User: The target is an Smr domain-containing protein from Candidatus Lokiarchaeota: MECDLHGYELTDAIIEVFHALEECTVTEDQYLTLVHGYTRGSVLRNYFRSKRFLQVAAREGHRLQSIKTPNPGQTRFLLKVL

The starting binder is a nanobody: QVQLQESGGGLVMTGGSLRLSCAVSGRTSSIYPHAWFRQAPGKEREFVSGMVSPIEEIYSADSVKDRFTISRDKTKNTVYLQMNSLKPEDTAVYYCAADRYMSASEIRRESMYEYWGQGTQVTVSS

Modelled complex:
């Protein structure tokens, strides 16, 4: 699944990402790609690549593993089955 | 079918405290309790306090901030409203509102919520 976050303020982006995570659970999609941009998306990039985000996701019932992407404007996760 | 179960209302004296609970249950994923609204007789329903989950940012009406505290128990799918220093002006029916995760721009807006409790009466006497 791909989640476009261009133009989102951080707190709105977080809510949109959790909507996408719940949709992935319903559709059984094991991959989530966040599209946030590089230069103008650095706040989003830094947060979604942080351990804090992974901890928040786990608290909400989503176990995520960051996976490599060659695109610095994107962040990718594997959704692990609990 | 989504069910909201509110509890904790009642009669209390001015300066007293009450704790409201709202549990969301049913055969549905992704519906969470987020906010409390209230309606006094002859008035429109108004926002009291809400939480933007999962970031746990709290928003409260000016009339109740510093006196009312919202919290949640994720494992029970429940929100609480701790009401301290109660005043007669707090007398109202209190409603729990639930939906998918709500943004900061949505949390205060009555029209954004599909699921509502039946209400619990809070009466504050002199």
């Amino acid at each position: 699944m791909e989640c476009d976050l261009h133009g989102y303020e951080l707190t709105d982006a977080i809510i949109e990402v959790f909507h996408a995570l719940e949709e992935c659970t319903v559709t059984e999609d094991q991959y989530l790609t966040l599209v946030h941009g590089y230069t103008r998306g650095s706040v989003l990039r830094n947060y979604f690549r942080s351990k804090r985000f992974l901890q928040v996701a786990a608290r909400e019932g989503h176990r995520l593993q960051s996976i490599k992407t060659p695109n610095p404007g994107q962040t990718r996760f594997l959704l692990k089955v609990l | 079918q989504v069910q909201l179960q509110e509890s904790g209302g009642g009669l209390v004296m001015t300066g007293g405290s009450l704790r409201l609970s709202c549990a969301v249950s049913g055969r549905t994923s992704s519906i969470y309790p987020h906010a409390w609204f209230r309606q006094a007789p002859g008035k429109e329903r108004e926002f009291v306090s809400g939480m933007v989950s999962p970031i746990e940012e709290i928003y409260s009406a000016d009339s109740v901030k510093d006196r009312f505290t919202i919290s949640r128990d994720k494992t029970k799918n429940t929100v609480y409203l701790q009401m301290n220093s109660l005043k007669p002006e707090d007398t109202a029916v209190y409603y729990c509102a639930a939906d998918r995760y709500m943004s900061a721009s949505e949390i205060r807006r009555e029209s954004m919520y599909e699921y509502w409790g039946q209400g619990t009466q809070v009466t504050v006497s002199s």

Where do they meet?

Model: On a mostly helical target surface, where hydrophobic Ile14, Ile15 and Phe18 lie among polar Thr11, Asp12, Glu16, His19, Glu22, Arg59 and Glu60. Nothing here is measured: every structure and binding effect is a model's prediction. Numbering is sequential along each chain, not by an antibody scheme. Replacements are always in the binder, and each variant is compared with the baseline, the best design so far.

User: Is p.Tyr32Leu with p.Glu57Lys expected to enhance or reduce affinity?

Model: Expected to reduce it. In CDR1, Tyr32 packs against and hydrogen-bonds to target Glu22; leucine, with no hydroxyl, holds no contact. Neither does Lys57 in CDR2, where glutamate grazed target Thr11. Binder Arg100 also loses its hydrogen bond to target His19.

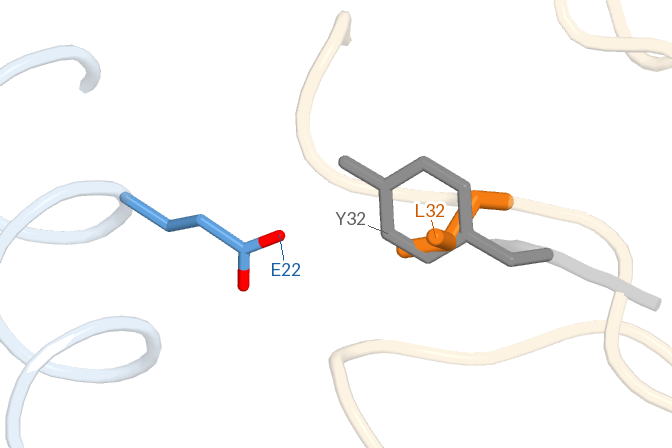
Close-up of p.Tyr32Leu near target Glu22, with the old side chain gray, the new one orange and target residues blue. These views use one predicted model apiece and draw its polar contacts as dashes; only those that persist from model to model count as bonds in the text.

User: With p.Tyr101Arg and p.Ser103Arg, does the binder become less sticky?

Model: Yes, less sticky, by prediction. These CDR3 arginines form salt bridges with target Glu16 and Asp12, respectively. But Tyr101's contacts with target Phe18, Glu22 and Glu60 disappear and the pose shifts, which may outweigh the new charge pairs.

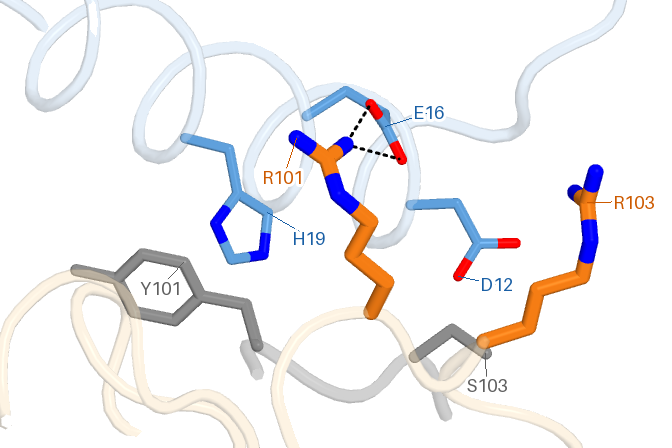
p.Tyr101Arg and p.Ser103Arg with target Asp12, Glu16 and His19, the old binder laid onto the new pose.

User: Imagine the baseline with only p.Ile55Thr and p.Tyr101Asp. How would affinity compare?

Model: Much lower predicted affinity, with no reliable pose. Ile55 in CDR2 packs on target Thr11 and Ile14, and threonine offers less hydrophobic surface. Aspartate trades Tyr101's ring for a negative charge, plausibly unwelcome near the target's glutamates.

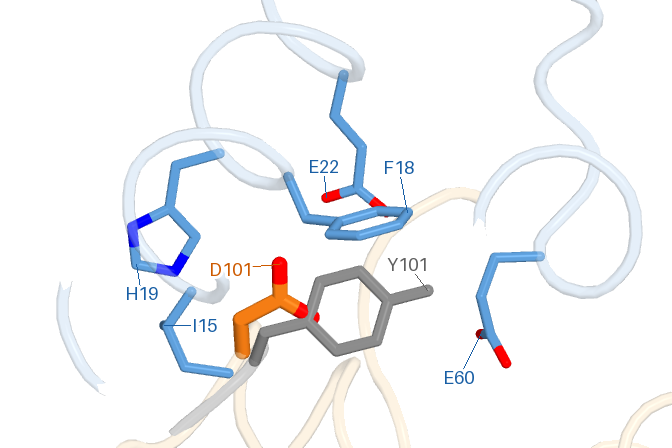
p.Tyr101Asp laid onto the earlier pose, with target Phe18, His19, Glu22 and Glu60.

User: Is p.Tyr32Trp with p.Arg100Lys an upgrade or a downgrade?

Model: A predicted downgrade. Tyr32 hydrogen-bonds to target Glu22, and Arg100 in CDR3 to target His19. Both replacements keep the general chemistry but alter shape and hydrogen-bonding groups. The variant's placement is too uncertain to say which matters.

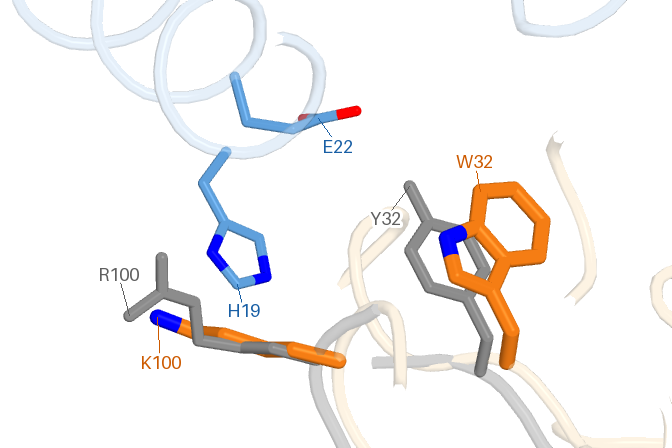
p.Arg100Lys and p.Tyr32Trp near target His19 and Glu22.

User: Suppose p.Tyr32Leu and p.Pro54Ile were introduced. What would happen to binding?

Model: It is predicted to weaken. Leu32 again loses target Glu22. In CDR2, Pro54 packs on target Phe18, Val56 and Glu60; isoleucine gives up Val56 but reaches Ile14 and Ile15. Since that preserves hydrophobic packing, the missing tyrosine may be the larger cost.

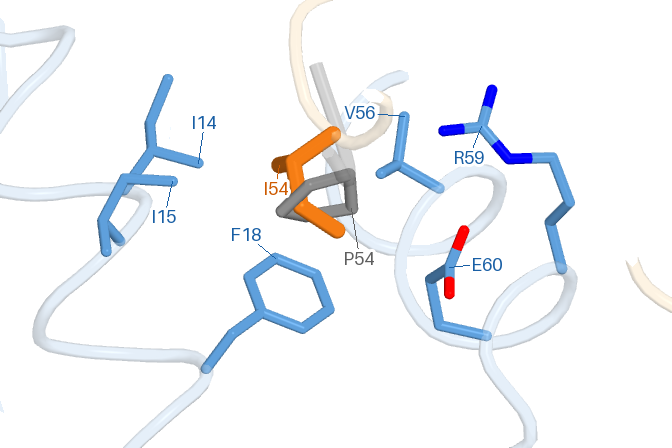
p.Pro54Ile among target Ile14, Ile15, Phe18, Val56, Arg59 and Glu60.

User: True or false: p.Ser53Arg with p.Arg100Ile would favor binding.

Model: False; the prediction strongly disfavors it and yields no trustworthy complex. Ser53 in CDR2 only brushes target Ile15, a poor partner for a bulky charge, and isoleucine's side chain cannot hydrogen-bond to target His19. Either change could be responsible.

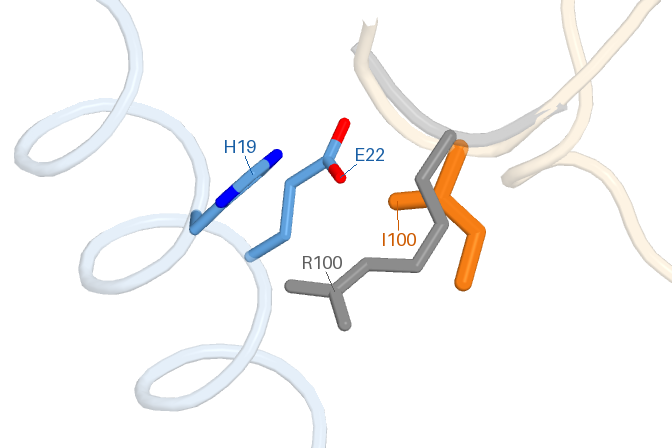
p.Arg100Ile laid onto the earlier pose, near target His19 and Glu22.

User: Should p.Glu57Leu with p.Tyr101Thr enhance or reduce affinity?

Model: Expected to reduce it sharply, leaving the pose unresolved. Glu57 has little contact to lose, whereas Tyr101 spans target Phe18, His19 and Glu22 and hydrogen-bonds to Glu60. Threonine is probably too short to do that.

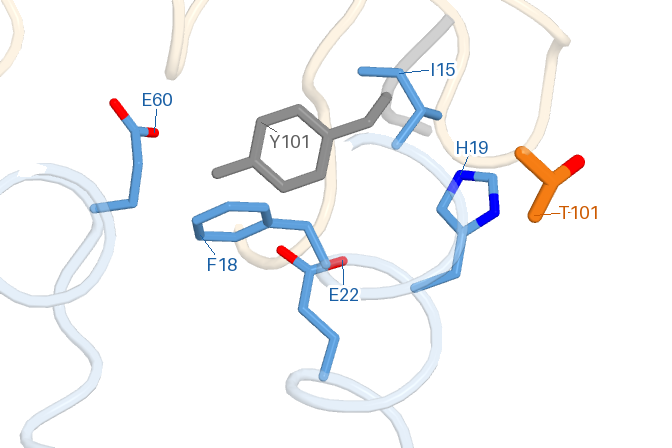
p.Tyr101Thr laid onto the earlier pose, with target Phe18, His19, Glu22 and Glu60.

User: Do p.Pro54Phe and p.Met102Ser make the binder less sticky?

Model: Yes, far less sticky in the model, which cannot place it confidently. Phenylalanine may be too large for Pro54's spot against target Phe18, Val56 and Glu60. Met102 in CDR3 hardly meets target Ile15, though it could support its own loop.

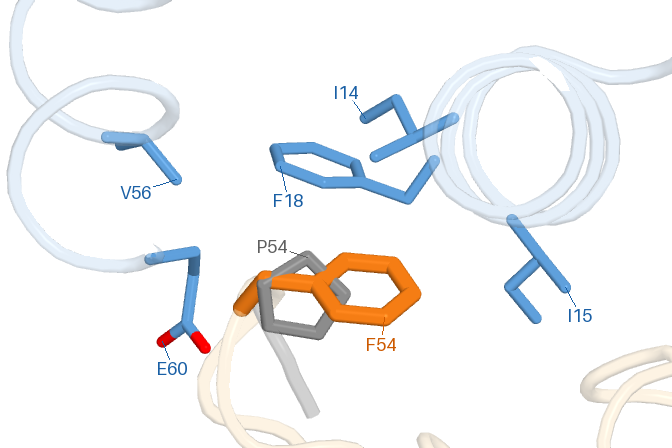
p.Pro54Phe among target Ile14, Ile15, Phe18, Val56 and Glu60.

User: Imagine changing only p.Pro33Leu and p.Glu57Lys. How would affinity compare?

Model: Much higher predicted affinity, so this becomes the baseline. Pro33 in CDR1 makes no lasting contact, but leucine packs on target Ile15, a hydrophobic match. Lys57 hydrogen-bonds to target Thr11. Binder Tyr32 trades its hydrogen bond with target Glu22 for packing on Phe18 and His19. Lys57 also appeared in a weaker variant, so Leu33 may be important, but neither is tested alone.

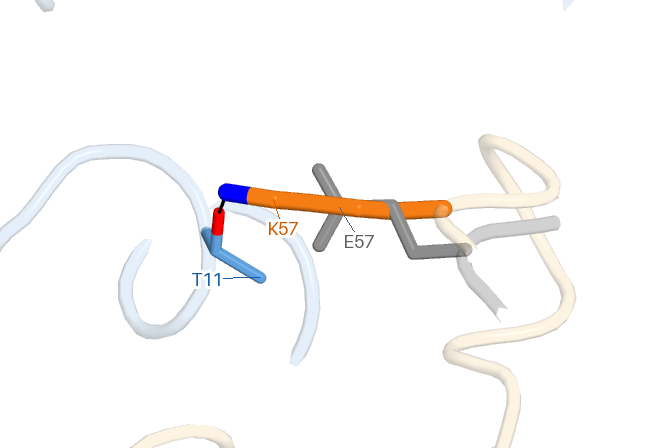
p.Glu57Lys beside target Thr11.

User: Is p.Leu33Gln with p.Tyr101Leu an upgrade or a downgrade?

Model: A large predicted downgrade. Polar Gln33 loses the packing on target Ile15, and Leu101 loses that on target His19. The pose shifts, and binder Val52 leaves target Thr11 and Ile15. Binder Tyr32 regains target Glu22, which apparently cannot compensate.

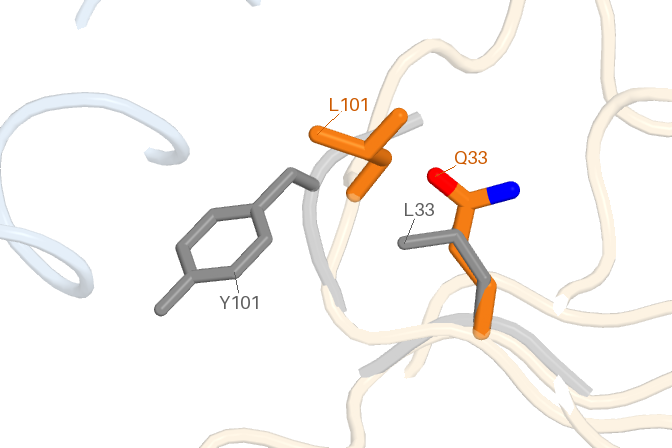
p.Tyr101Leu and p.Leu33Gln, the old binder laid onto the new pose, with no target residue close enough to draw.

User: Suppose p.Ser53Tyr and p.Tyr101Asp were introduced. What then?

Model: Binding is predicted to weaken greatly. Tyr53 packs on and hydrogen-bonds to target Glu60, which serine only skims, but the binder's framework Arg72 loses its salt bridge there. Asp101 scarcely reaches target His19, and again brings negative charge to an acidic surface.

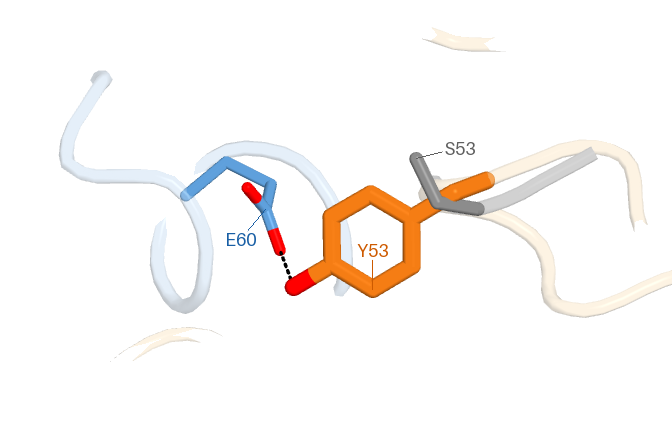
p.Ser53Tyr beside target Glu60.

User: True or false: p.Ser30Arg with p.Arg100Gln would favor binding.

Model: False; predicted binding is about unchanged, and the baseline stays. Arg30 in CDR1 turns light contact with target His19 and Glu22 into packing and adds a salt bridge to Glu23, without evident benefit. Gln100 keeps the hydrogen bond to target His19, which in this baseline comes from the backbone.

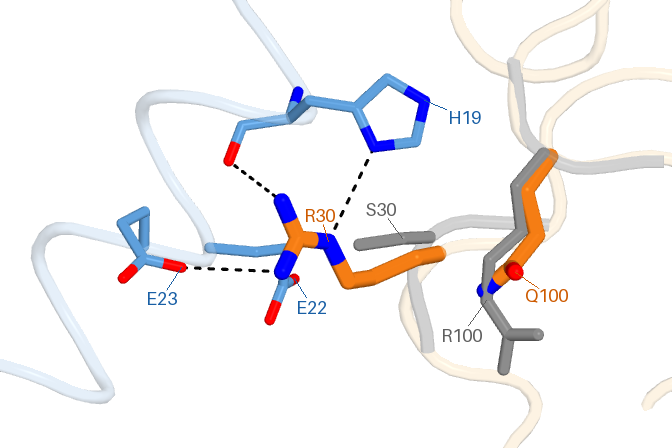
p.Ser30Arg and p.Arg100Gln with target His19, Glu22 and Glu23.

User: Is p.Ser29Gln with p.Arg100Lys expected to be enhancing or reducing?

Model: Expected to be strongly reducing. Gln29 in CDR1 grazes target Glu22 just as serine does, and Lys100 keeps the backbone bond to target His19. The contacts do not explain the drop.

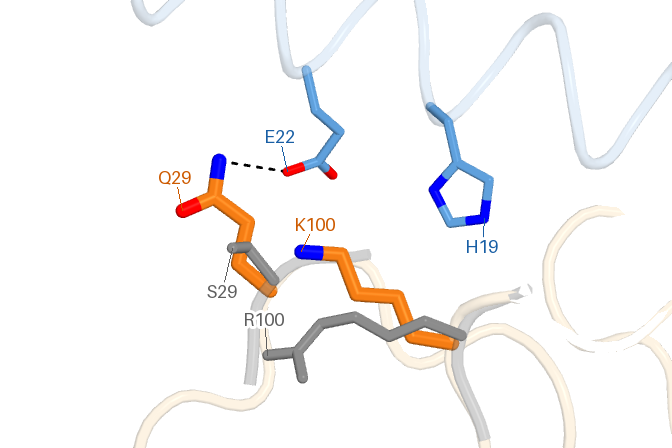
p.Arg100Lys and p.Ser29Gln near target His19 and Glu22.

User: With p.Tyr101Arg and p.Ala104Val, does the binder become less sticky?

Model: No, it is predicted to become stickier, and both replacements join the baseline. Arg101 keeps the packing on target His19 and adds packing and a salt bridge with Glu16. Val104 in CDR3, like alanine, packs on target Thr11 and bonds to Asp12 through its backbone. Arg101 accompanied a loss earlier, but Tyr101 then had more contacts to surrender and the partner replacement differed, so context probably matters.

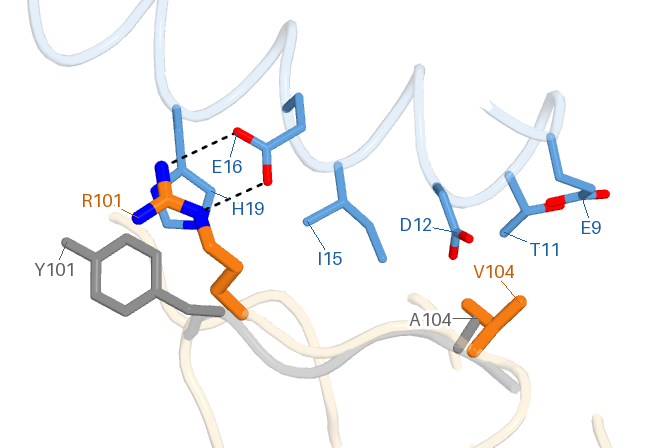
p.Ala104Val and p.Tyr101Arg with target Thr11, Asp12, Glu16 and His19.

User: Imagine adding only p.Asp99Val and p.Ser103Arg. How would affinity compare?

Model: Comparable predicted affinity, so neither is kept. CDR3 position 99 has no stable target contact with either side chain. Ser103 hydrogen-bonds to target Asp12, while arginine barely reaches it despite the opposite charge.

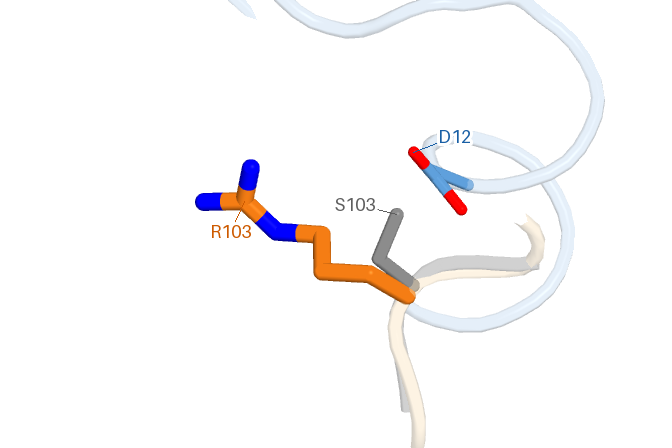
p.Ser103Arg beside target Asp12.

User: Is p.Tyr32Ser with p.Val52His an upgrade or a downgrade?

Model: A steep predicted downgrade, without a dependable pose. Tyr32 packs on target Phe18 and His19 and hydrogen-bonds to Phe18's backbone, a reach serine lacks. Val52 in CDR2 packs on target Thr11 and Ile15, where a larger, polar histidine may fit poorly.

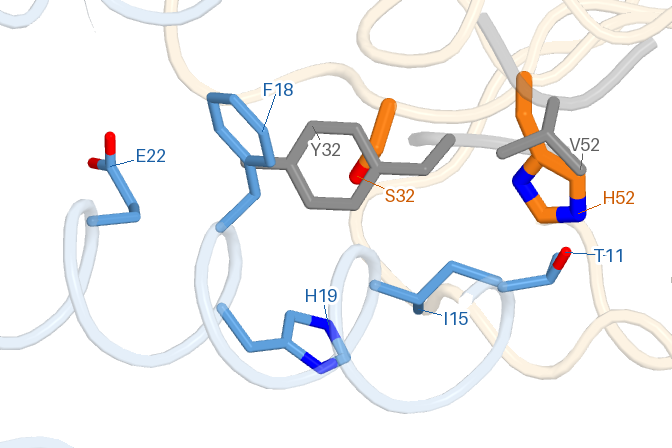
p.Tyr32Ser and p.Val52His with target Thr11, Ile15, Phe18, His19 and Glu22.

User: Suppose p.Ser103Arg and p.Ser111Glu were introduced. What would happen?

Model: Little predicted change, and the baseline stands. This time Arg103 forms a salt bridge with target Asp12 and packs on Tyr8, while CDR3 position 111 stays out of contact. Serine's hydrogen bond may already serve Asp12 well enough.

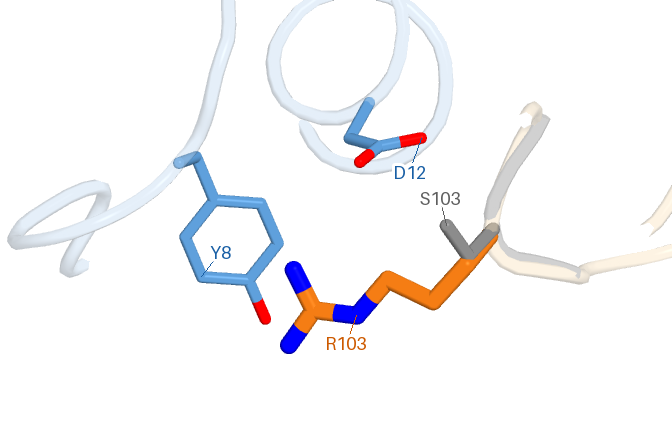
p.Ser103Arg with target Tyr8 and Asp12.

User: True or false: p.Pro54Ile with p.Val104His would favor binding.

Model: False; predicted binding is essentially unaffected, so neither is adopted. Ile54 keeps target Phe18 and swaps Glu60 for Ile14. His104 retains valine's contacts and adds packing and hydrogen bonds with target Glu9 and Asp12. Exposed polar groups must shed water to pair up, which may offset the gain.

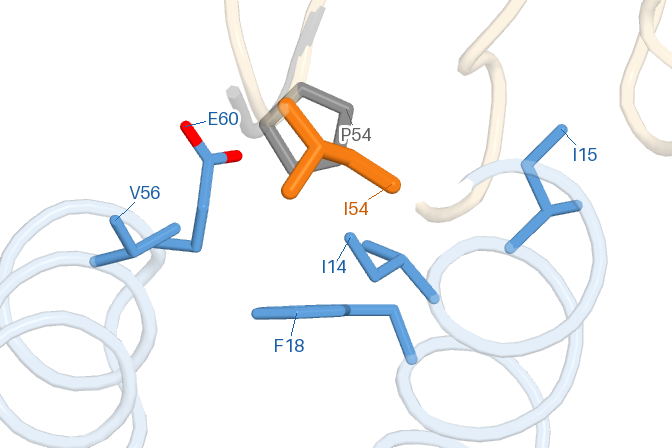
p.Pro54Ile among target Ile14, Ile15, Phe18, Val56 and Glu60.

User: Which design is best overall?

Model: The one carrying p.Pro33Leu, p.Glu57Lys, p.Tyr101Arg and p.Ala104Val, which has a confidently modelled interface and is predicted to bind far better than the start: QVQLQESGGGLVMTGGSLRLSCAVSGRTSSIYLHAWFRQAPGKEREFVSGMVSPIEKIYSADSVKDRFTISRDKTKNTVYLQMNSLKPEDTAVYYCAADRRMSVSEIRRESMYEYWGQGTQVTVSS

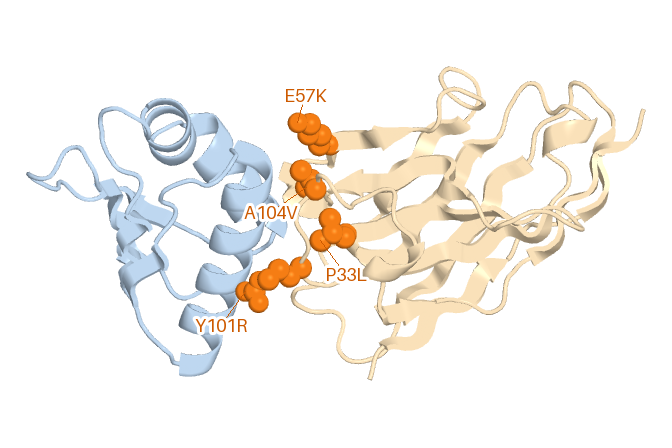
The whole final complex, target pale blue and binder pale orange, with side chains that differ from the start as orange spheres.

User: What does this target want from a binder?

Model: The predictions favor hydrophobic packing at the center: binder Leu33 and Val52 on target Ile15, Ile55 on Ile14, and Pro54 on Phe18, where isoleucine also seems tolerated. They favor tyrosine at binder position 32, against target Phe18 and His19.

Around this center, they favor positive or hydrogen-bonding partners: binder Arg101 for target Glu16, framework Arg72 and Lys74 for Glu60, Lys57 for Thr11, and Ser103 for Asp12. Backbone bonds from binder positions 100 and 104 hold target His19 and Asp12.

They disfavor variants that replace binder Tyr32, put polar residues at 33, 52 or 55, phenylalanine at 54, bulky residues at 53, lysine or isoleucine at 100, or aspartate, threonine or leucine at 101. Because replacements come in pairs, each preference is an inference. Extra salt bridges at the rim bring no clear predicted gain, so preserving the central packing comes first.